A nanobody against a Rikenella lipocalin

The surface this nanobody covers is built mostly from beta strands, where acidic side chains lie among aromatic and aliphatic ones. It belongs to a lipocalin family protein from an uncultured Rikenella species.

Target sequence: MTWEVYKTYYADEEGSEWDDEYGVAAGCQSFLIITANGTGAMEDIDEGNKHTTSFTYEIESGYVTITDSYGDTERWTVKSLTDKGLVLESICGNETLAIYYKRIK

Starting nanobody: QVQLQESGGGLVQAGGSLRLSCAASGRTIARFIMGWYRQAPGKERELVATIRSNGVTDYADSVRGRFTIARDNAKNTVYLQMNSLNPEDTAVYYCNAEPPLLGRRPGSDYWGQGTQVTVSS

Predicted structure:
């Protein structure tokens, strides 16, 4: 499965903001690639420059935990999963970050 | 998005100490992996120290035991305490902020402009 970021949300004690400057026209694309064997990749395109980062993942009830090649982990709440969309959220103290994906494949 | 401003560099005699500061603005650095790098004339930029969002630190072998990285998320600031300085520590020191893997904007590692540290013998 392949997902593409189309917007992100950030909030803290001082306020909130949306970032929807994603897509070919914006010159900024980010893809989340998930395979069935517990591996995945993030593919970023910044003004035509591609960068791919591999990771492993585990799915727990309502969460996904990703681990990069350096052993760093990130845990994300699955706020929404449909045939067409995925929303991941992370809350840390008073900060909220949410990533909105559309399904590509 | 994140701007980083280093301060605290200067001239110090060998055996002395300096404390570098890196003030961040734009976003909180609470989730970021923060780091200090240095570049001496004619050399490649090298990693000095990192501190993860959970407080775990790592150091280059050449500074281990002499330098301490610390973060103060309430002040949105990262510090490098440099003790027992020697002339080989002479370099421009750069602050770096590496955002989390997911949710990062492509090309989004952030760097300061650097602060000069000069250690005289």
């Amino acid at each position: 499965m392949t997902w593409e970021v189309y917007k992100t949300y950030y909030a803290d004690e001082e306020g909130s903001e949306w970032d929807d400057e994603y897509g070919v026209a914006a010159g900024c694309q980010s893809f989340l690639i998930i395979t069935a064997n517990g591996t995945g990749a993030m593919e970023d395109i910044d003004e035509g420059n591609k960068h791919t980062t591999s990771f492993t993942y585990e799915i727990e009830s309502g969460y996904v935990t990703i681990t990069d090649s350096y052993g760093d982990t990130e845990r994300w709440t699955v706020k929404s999963l449909t045939d067409k969309g995925l929303v991941l959220e992370s809350i840390c103290g008073n900060e909220t970050l949410a990533i909105y994906y559309k399904r590509i494949k | 998005q994140v701007q980083l401003q280093e301060s605290g560099g200067g001239l110090v005699q060998a055996g002395g100490s300096l404390r570098l500061s890196c003030a961040a603005s734009g976003r909180t650095i609470a989730r970021f992996i923060m780091g200090w790098y240095r570049q001496a004339p004619g050399k490649e930029r090298e990693l000095v120290a990192t501190i993860r969002s959970n407080g775990v630190t790592d150091y280059a072998d050449s500074v281990r035991g002499r330098f301490t990285i610390a973060r103060d998320n309430a002040k949105n600031t990262v510090y490098l305490q440099m003790n027992s300085l020697n002339p080989e520590d002479t370099a421009v020191y750069y602050c770096n902020a590496e955002p989390p893997l997911l949710g990062r904007r492509p090309g989004s590692d952030y760097w300061g402009q650097g602060t000069q540290v000069t250690v005289s013998s």

Numbering runs sequentially along each chain, without an antibody scheme. Structures and outcomes alike come from a prediction model, not from laboratory measurement. Each round makes replacements in the running best, which at first is the starting nanobody.

What happens with T28G in CDR1 plus L101R and G107L in CDR3? The design is less likely to bind, by the model, and is set aside. Binder Thr28 had hydrogen-bonded to target Glu95, Gly107 had grazed Asp46, and Leu101 had rested on Met42, Thr53, Phe55 and Ile66. Arginine may suit that largely nonpolar patch poorly, but the variant has no reliable pose to inspect.

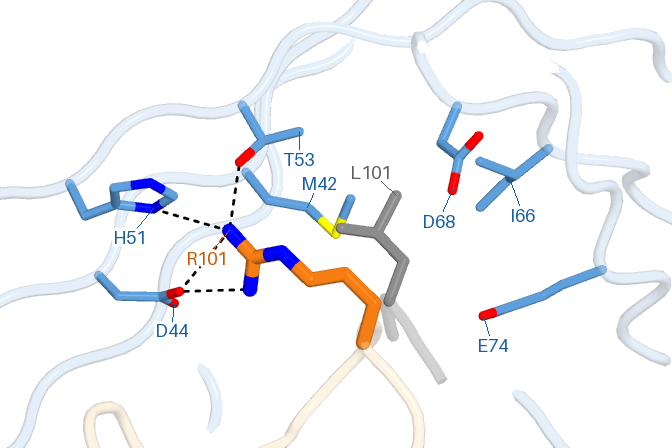
L101R near target Met42, Thr53 and Ile66, with the old side chain gray, the new one orange and target residues blue. In every panel, a dashed line is a polar contact in that particular model; the text counts only contacts that most of the models share.

How do L101D, L102W and R105S, all in CDR3, fare? Predicted binding becomes far less likely, and they are dropped. Binder Leu102 had lain against target Ile66 and Trp76, while Arg105 had formed a salt bridge with Asp19. The model cannot place the variant confidently, so added charge, added bulk and the removed arginine all remain suspects.

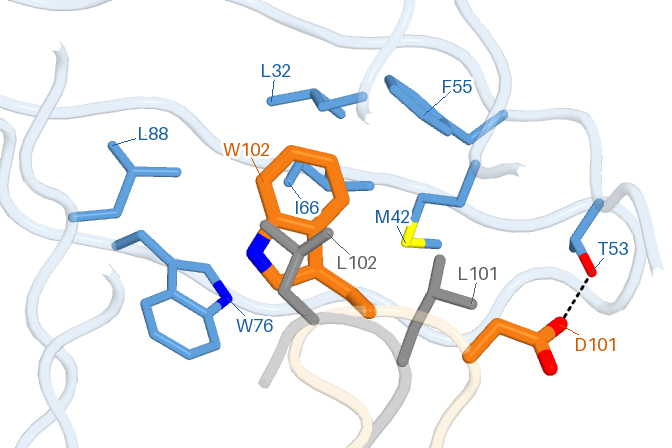
L101D and L102W with target Met42, Phe55, Ile66 and Trp76.

What about L101H, L102W and R105K at the same positions? This design too is far less likely to bind, by the model, and is discarded without a dependable pose. Lysine preserves the positive charge, which points tentatively to the loss of the binder's leucines. Both had also hydrogen-bonded to target Glu74 through their backbones.

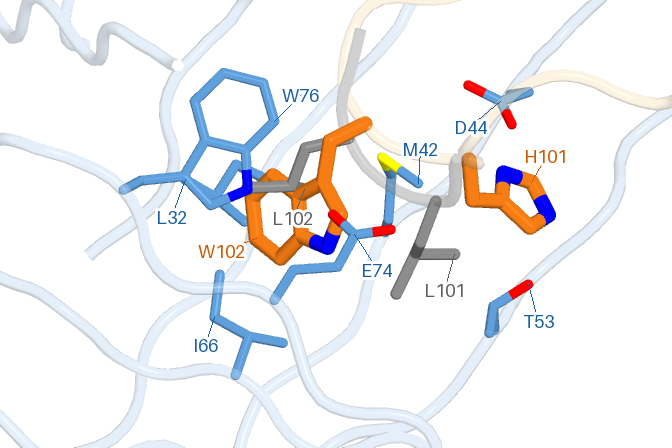
L101H and L102W with target Met42, Ile66, Glu74 and Trp76.

What does G103E do alone in CDR3? The model finds binding more likely, and this becomes the running best. Binder Gly103 had only brushed target Ile99, whereas glutamate lies against Trp76 and Leu97. Its methylene groups probably fill space that glycine left empty. Binder Arg105 also gains a hydrogen bond to target Tyr22 while losing one to the Glu21 backbone.

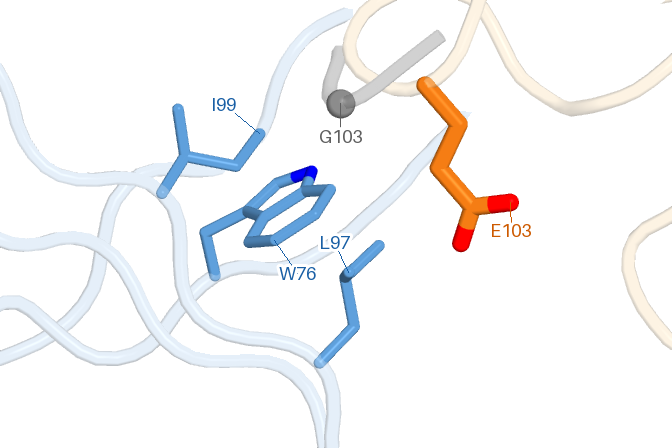
G103E beside target Trp76, Leu97 and Ile99.

How does L102H in CDR3 turn out? Binding is far less likely, by the model, so leucine stays. No trustworthy pose emerges, but this replacement isolates the position. The nonpolar surface of target Ile66 and Trp76 seems to prefer a flexible aliphatic side chain to a rigid ring, consistent with the earlier tryptophan variants.

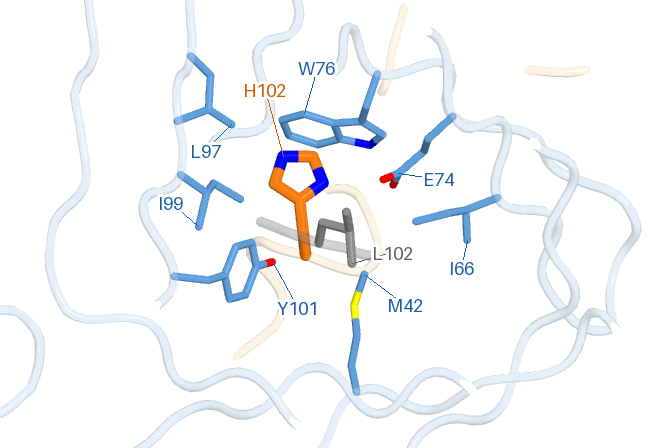
L102H near target Ile66, Glu74 and Trp76.

What follows from R27N in CDR1? The model rates the design less likely to bind, and arginine is retained. Binder Arg27 had touched target Tyr10 and formed a salt bridge with Glu95. Asparagine hydrogen-bonds to Glu95 but gives up both the charge pairing and the tyrosine contact, plausibly because it is neutral and shorter.

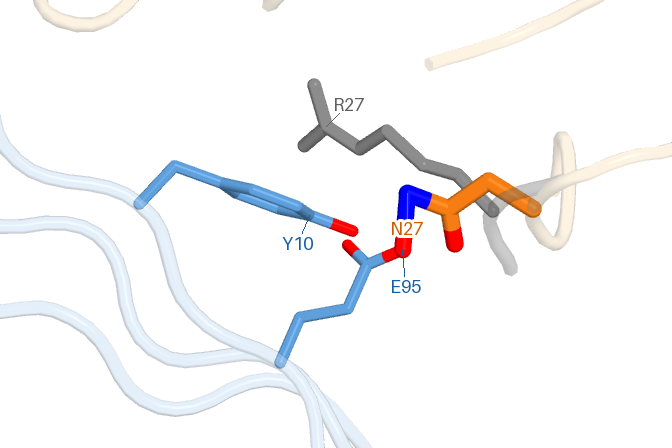
R27N with target Tyr10 and Glu95.

What is the effect of R31F in CDR1, S53P in CDR2 and P100R in CDR3? Together they make binding more likely, by the model, and all are carried forward. Binder Phe31 keeps the contact with target Cys92 but loses the hydrogen bond to Ser90. Arg100 now supplies that bond and adds Trp76 to proline's contact with Glu74. Pro53 sits more closely against target Asp72 than serine did. The credit cannot be divided among them.

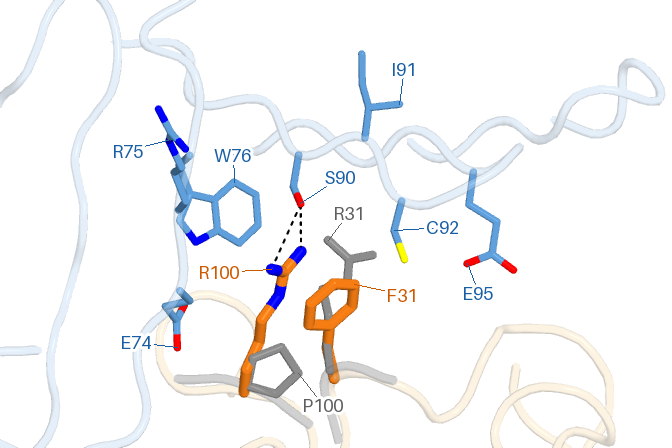
R31F and P100R with target Glu74, Trp76, Ser90 and Cys92.

How does the design respond to R104P in CDR3? It is predicted to be less likely to bind, and the running best stands. Binder Arg104 had only skimmed target Tyr22, Met42 and Asp44. Proline settles against Val5, Thr8 and Tyr22, but the pose shifts and binder Gln1 loses target Trp18. Proline's constrained backbone may redirect the loop at a cost to contacts elsewhere.

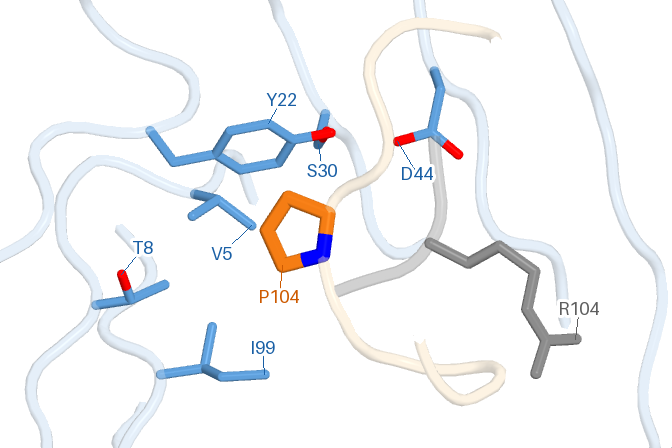
R104P near target Val5, Thr8 and Tyr22, with the old binder laid onto the new pose.

Where do R27N in CDR1, R52K in CDR2 and R105Y in CDR3 lead? By the model, binding becomes far less likely, and the set is dropped. Binder Asn27 again loses target Tyr10. Lys52 keeps the salt bridge to Asp72 but lacks arginine's bridge to Asp68 and its contact with Tyr70. Tyr105 leaves Tyr22 and only grazes Ser30 and Asp44. Of these, only R27N has been shown unfavorable alone.

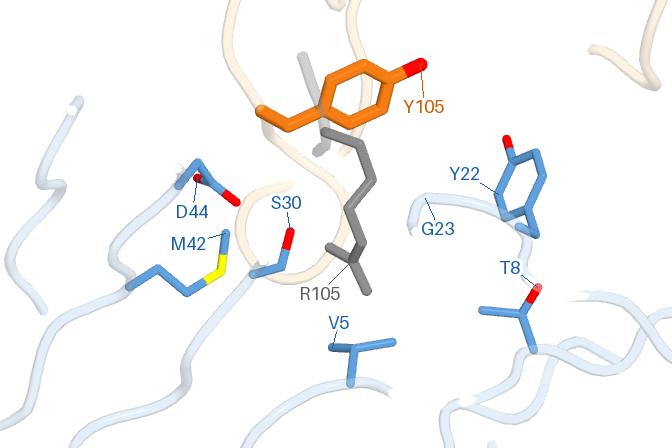
R105Y with target Tyr22, Ser30 and Asp44.

What comes of R27K and T28L in CDR1 with L101D in CDR3? The variant is far less likely to bind, by the model, and is not kept. The original binder residues had touched target Tyr10, Glu95 and the patch around Phe55, respectively. With no reliable pose the cause is uncertain, though burying aspartate against nonpolar side chains is usually costly.

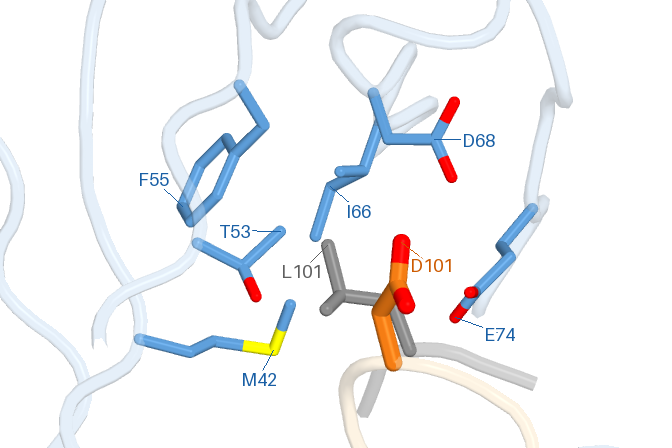
L101D near target Met42, Thr53 and Phe55.

What does I33T do in CDR1? The modelled likelihood of binding is about unchanged, and the running best keeps isoleucine. Neither side chain touches the target consistently, which probably explains the indifference. Binder Gln1 loses its hydrogen bond to target Trp18 with no evident penalty.

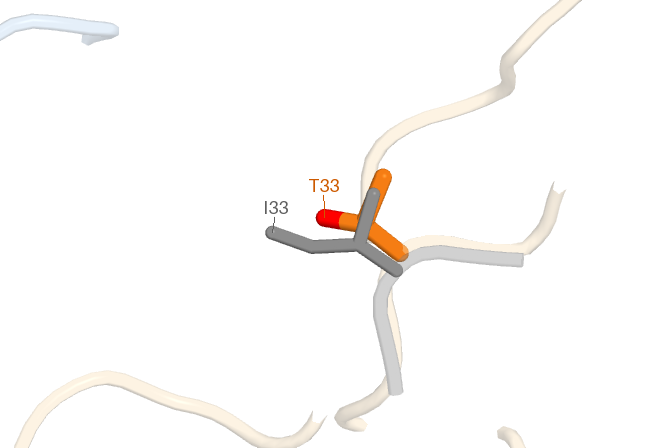
I33T, with no target residue close enough to be drawn.

How do A30L in CDR1, N54S in CDR2 and R105Y in CDR3 fare? This design is more likely to bind, by the model, and becomes the running best. Binder Leu30 just reaches target Cys92, where alanine had no steady contact. Ser54 gives up asparagine's hydrogen bonds to Asp72, and Tyr105 lies against Cys28 instead of Tyr22. These contacts do not readily explain the gain. R105Y also appeared in round nine, so its worth cannot be read from either combination.

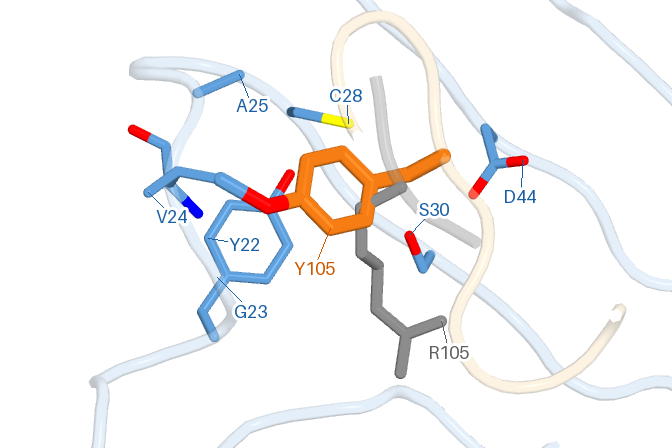
R105Y with target Tyr22, Cys28 and Ser30.

What happens with R27A in CDR1? Predicted binding is far less likely, and arginine stays. Alanine loses target Tyr10 and only brushes Glu95, while binder Leu102 and Tyr105 lose target Met42 and Cys28. The long arginine may help hold the whole nanobody in position.

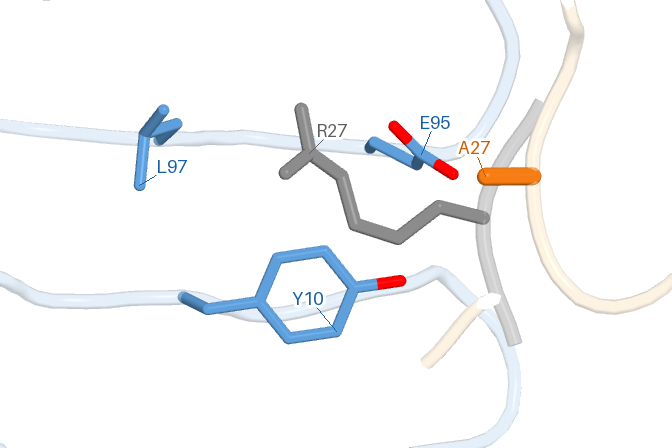
R27A near target Tyr10, Glu95 and Leu97.

And with R27E? The model judges this far less likely to bind as well, so it is discarded. Glutamate leaves target Tyr10 and brings its negative charge close to Glu95, and binder Thr28 loses its hold on that residue. Repulsion probably contributes, but the loss of Tyr10 is shared with the neutral replacements.

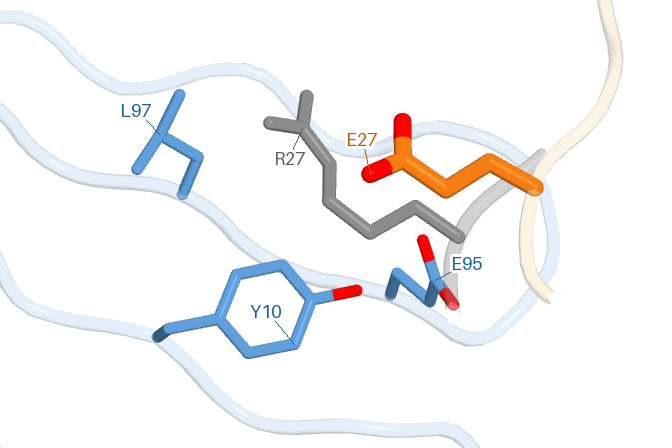
R27E near target Tyr10, Glu95 and Leu97.

What do R100S, L101F and E103V do to CDR3? They leave the design far less likely to bind, by the model, and none is kept. Binder Arg100 and Glu103 had both lain against target Trp76. Shorter side chains may uncover it while phenylalanine alters the fit near Phe55, but no dependable pose confirms this.

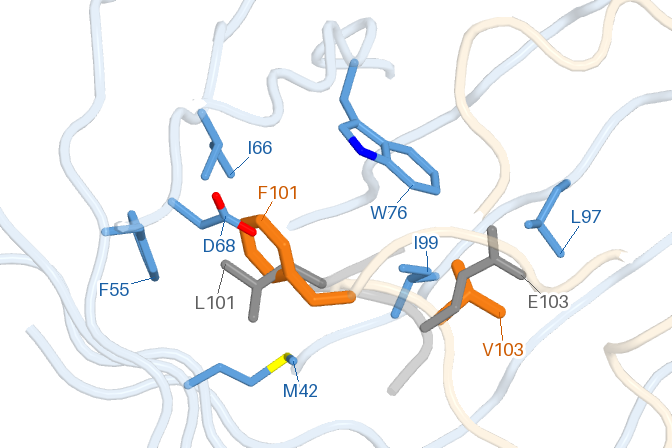
L101F and E103V with target Met42, Phe55, Trp76 and Leu97.

How about R100Y, Y105W and P106D in CDR3? The prediction is that binding is far less likely, and the running best stands. The pose is again uncertain. Binder Pro106 had rested on target Asp44, Asp46 and His51, where another acid could be repelled. The other replacements could disturb contacts with target Ser90 and Cys28.

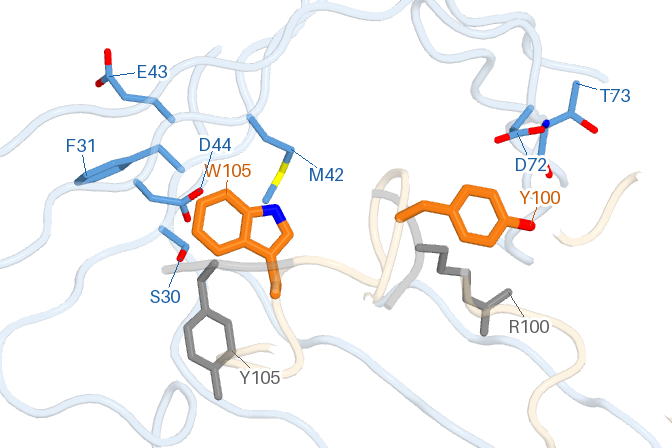
R100Y and Y105W near target Ser30, Asp44 and Asp72, with the variant laid onto the earlier design's pose.

What results from S54G in CDR2 with E103V and P106I in CDR3? Binding is far less likely, by the model, and the variant, which cannot be placed reliably, is dropped. Binder Ser54 had scarcely met target Asp72, so suspicion falls more on losing glutamate's reach toward Trp76 or proline's control of the loop shape.

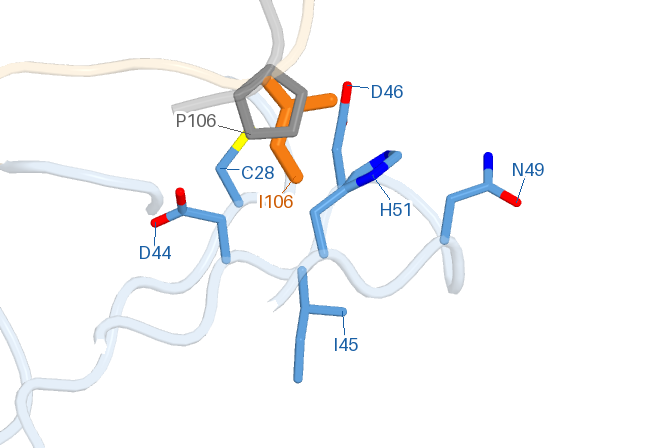
P106I near target Asp44, Asp46 and His51.

How do L30I in CDR1 and L101F and P106I in CDR3 turn out? The model makes this design far less likely to bind, and it is set aside. Binder Ile30 rests more firmly on target Cys92, and Phe101 adds Ile66 and Asp68 to leucine's contacts. However, Ile106 leaves Asp44, Asp46 and His51 for Thr8 and Ile99, while binder Leu102 loses Met42 and Tyr105 loses Cys28. A rearranged loop may outweigh the added contacts.

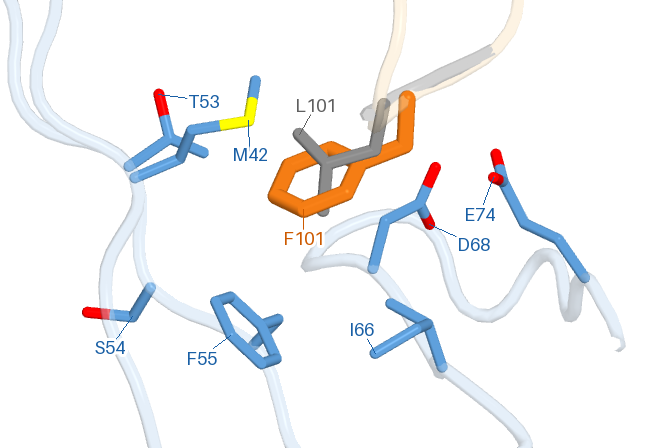
L101F with target Met42, Phe55, Ile66 and Asp68.

The best design overall comes from round twelve and carries A30L, R31F, S53P, N54S, P100R, G103E and R105Y. By the model it is far more likely to bind than the starting nanobody, although its interface is predicted with only moderate confidence.

Final nanobody: QVQLQESGGGLVQAGGSLRLSCAASGRTILFFIMGWYRQAPGKERELVATIRPSGVTDYADSVRGRFTIARDNAKNTVYLQMNSLNPEDTAVYYCNAEPRLLERYPGSDYWGQGTQVTVSS

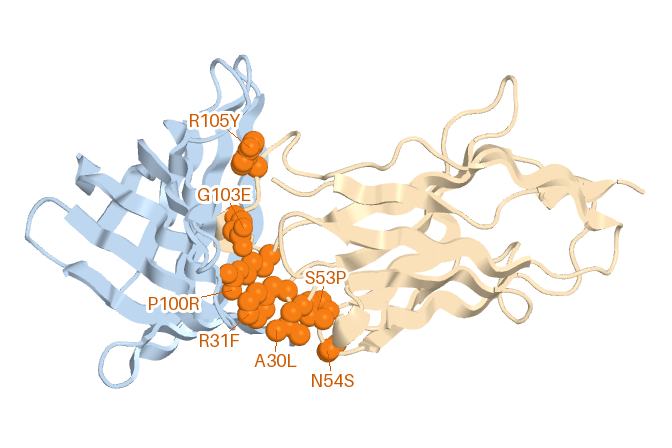
The whole final complex, with the target pale blue, the binder pale orange and side chains that differ from the start as orange spheres.

For this target, the predictions favor a CDR3 with leucines at 101 and 102, covering target Met42, Phe55, Ile66 and Trp76 while their backbones hydrogen-bond to Glu74. They also favor glutamate over glycine at binder position 103, against target Trp76 and Leu97, and arginine at 27, against Tyr10. Single replacements support the choices at 27, 102 and 103, whereas Leu101 is only ever changed in combination.

With less direct evidence, they favor keeping binder Thr28 at target Glu95, Phe31 at Cys92, Arg52 at Asp72, Arg100 at Trp76 and Ser90, Tyr105 at Cys28, and Pro106 at Asp44, Asp46 and His51. They disfavor short or acidic side chains at binder position 27, charges or rings in place of the leucine pair, and proline at 104.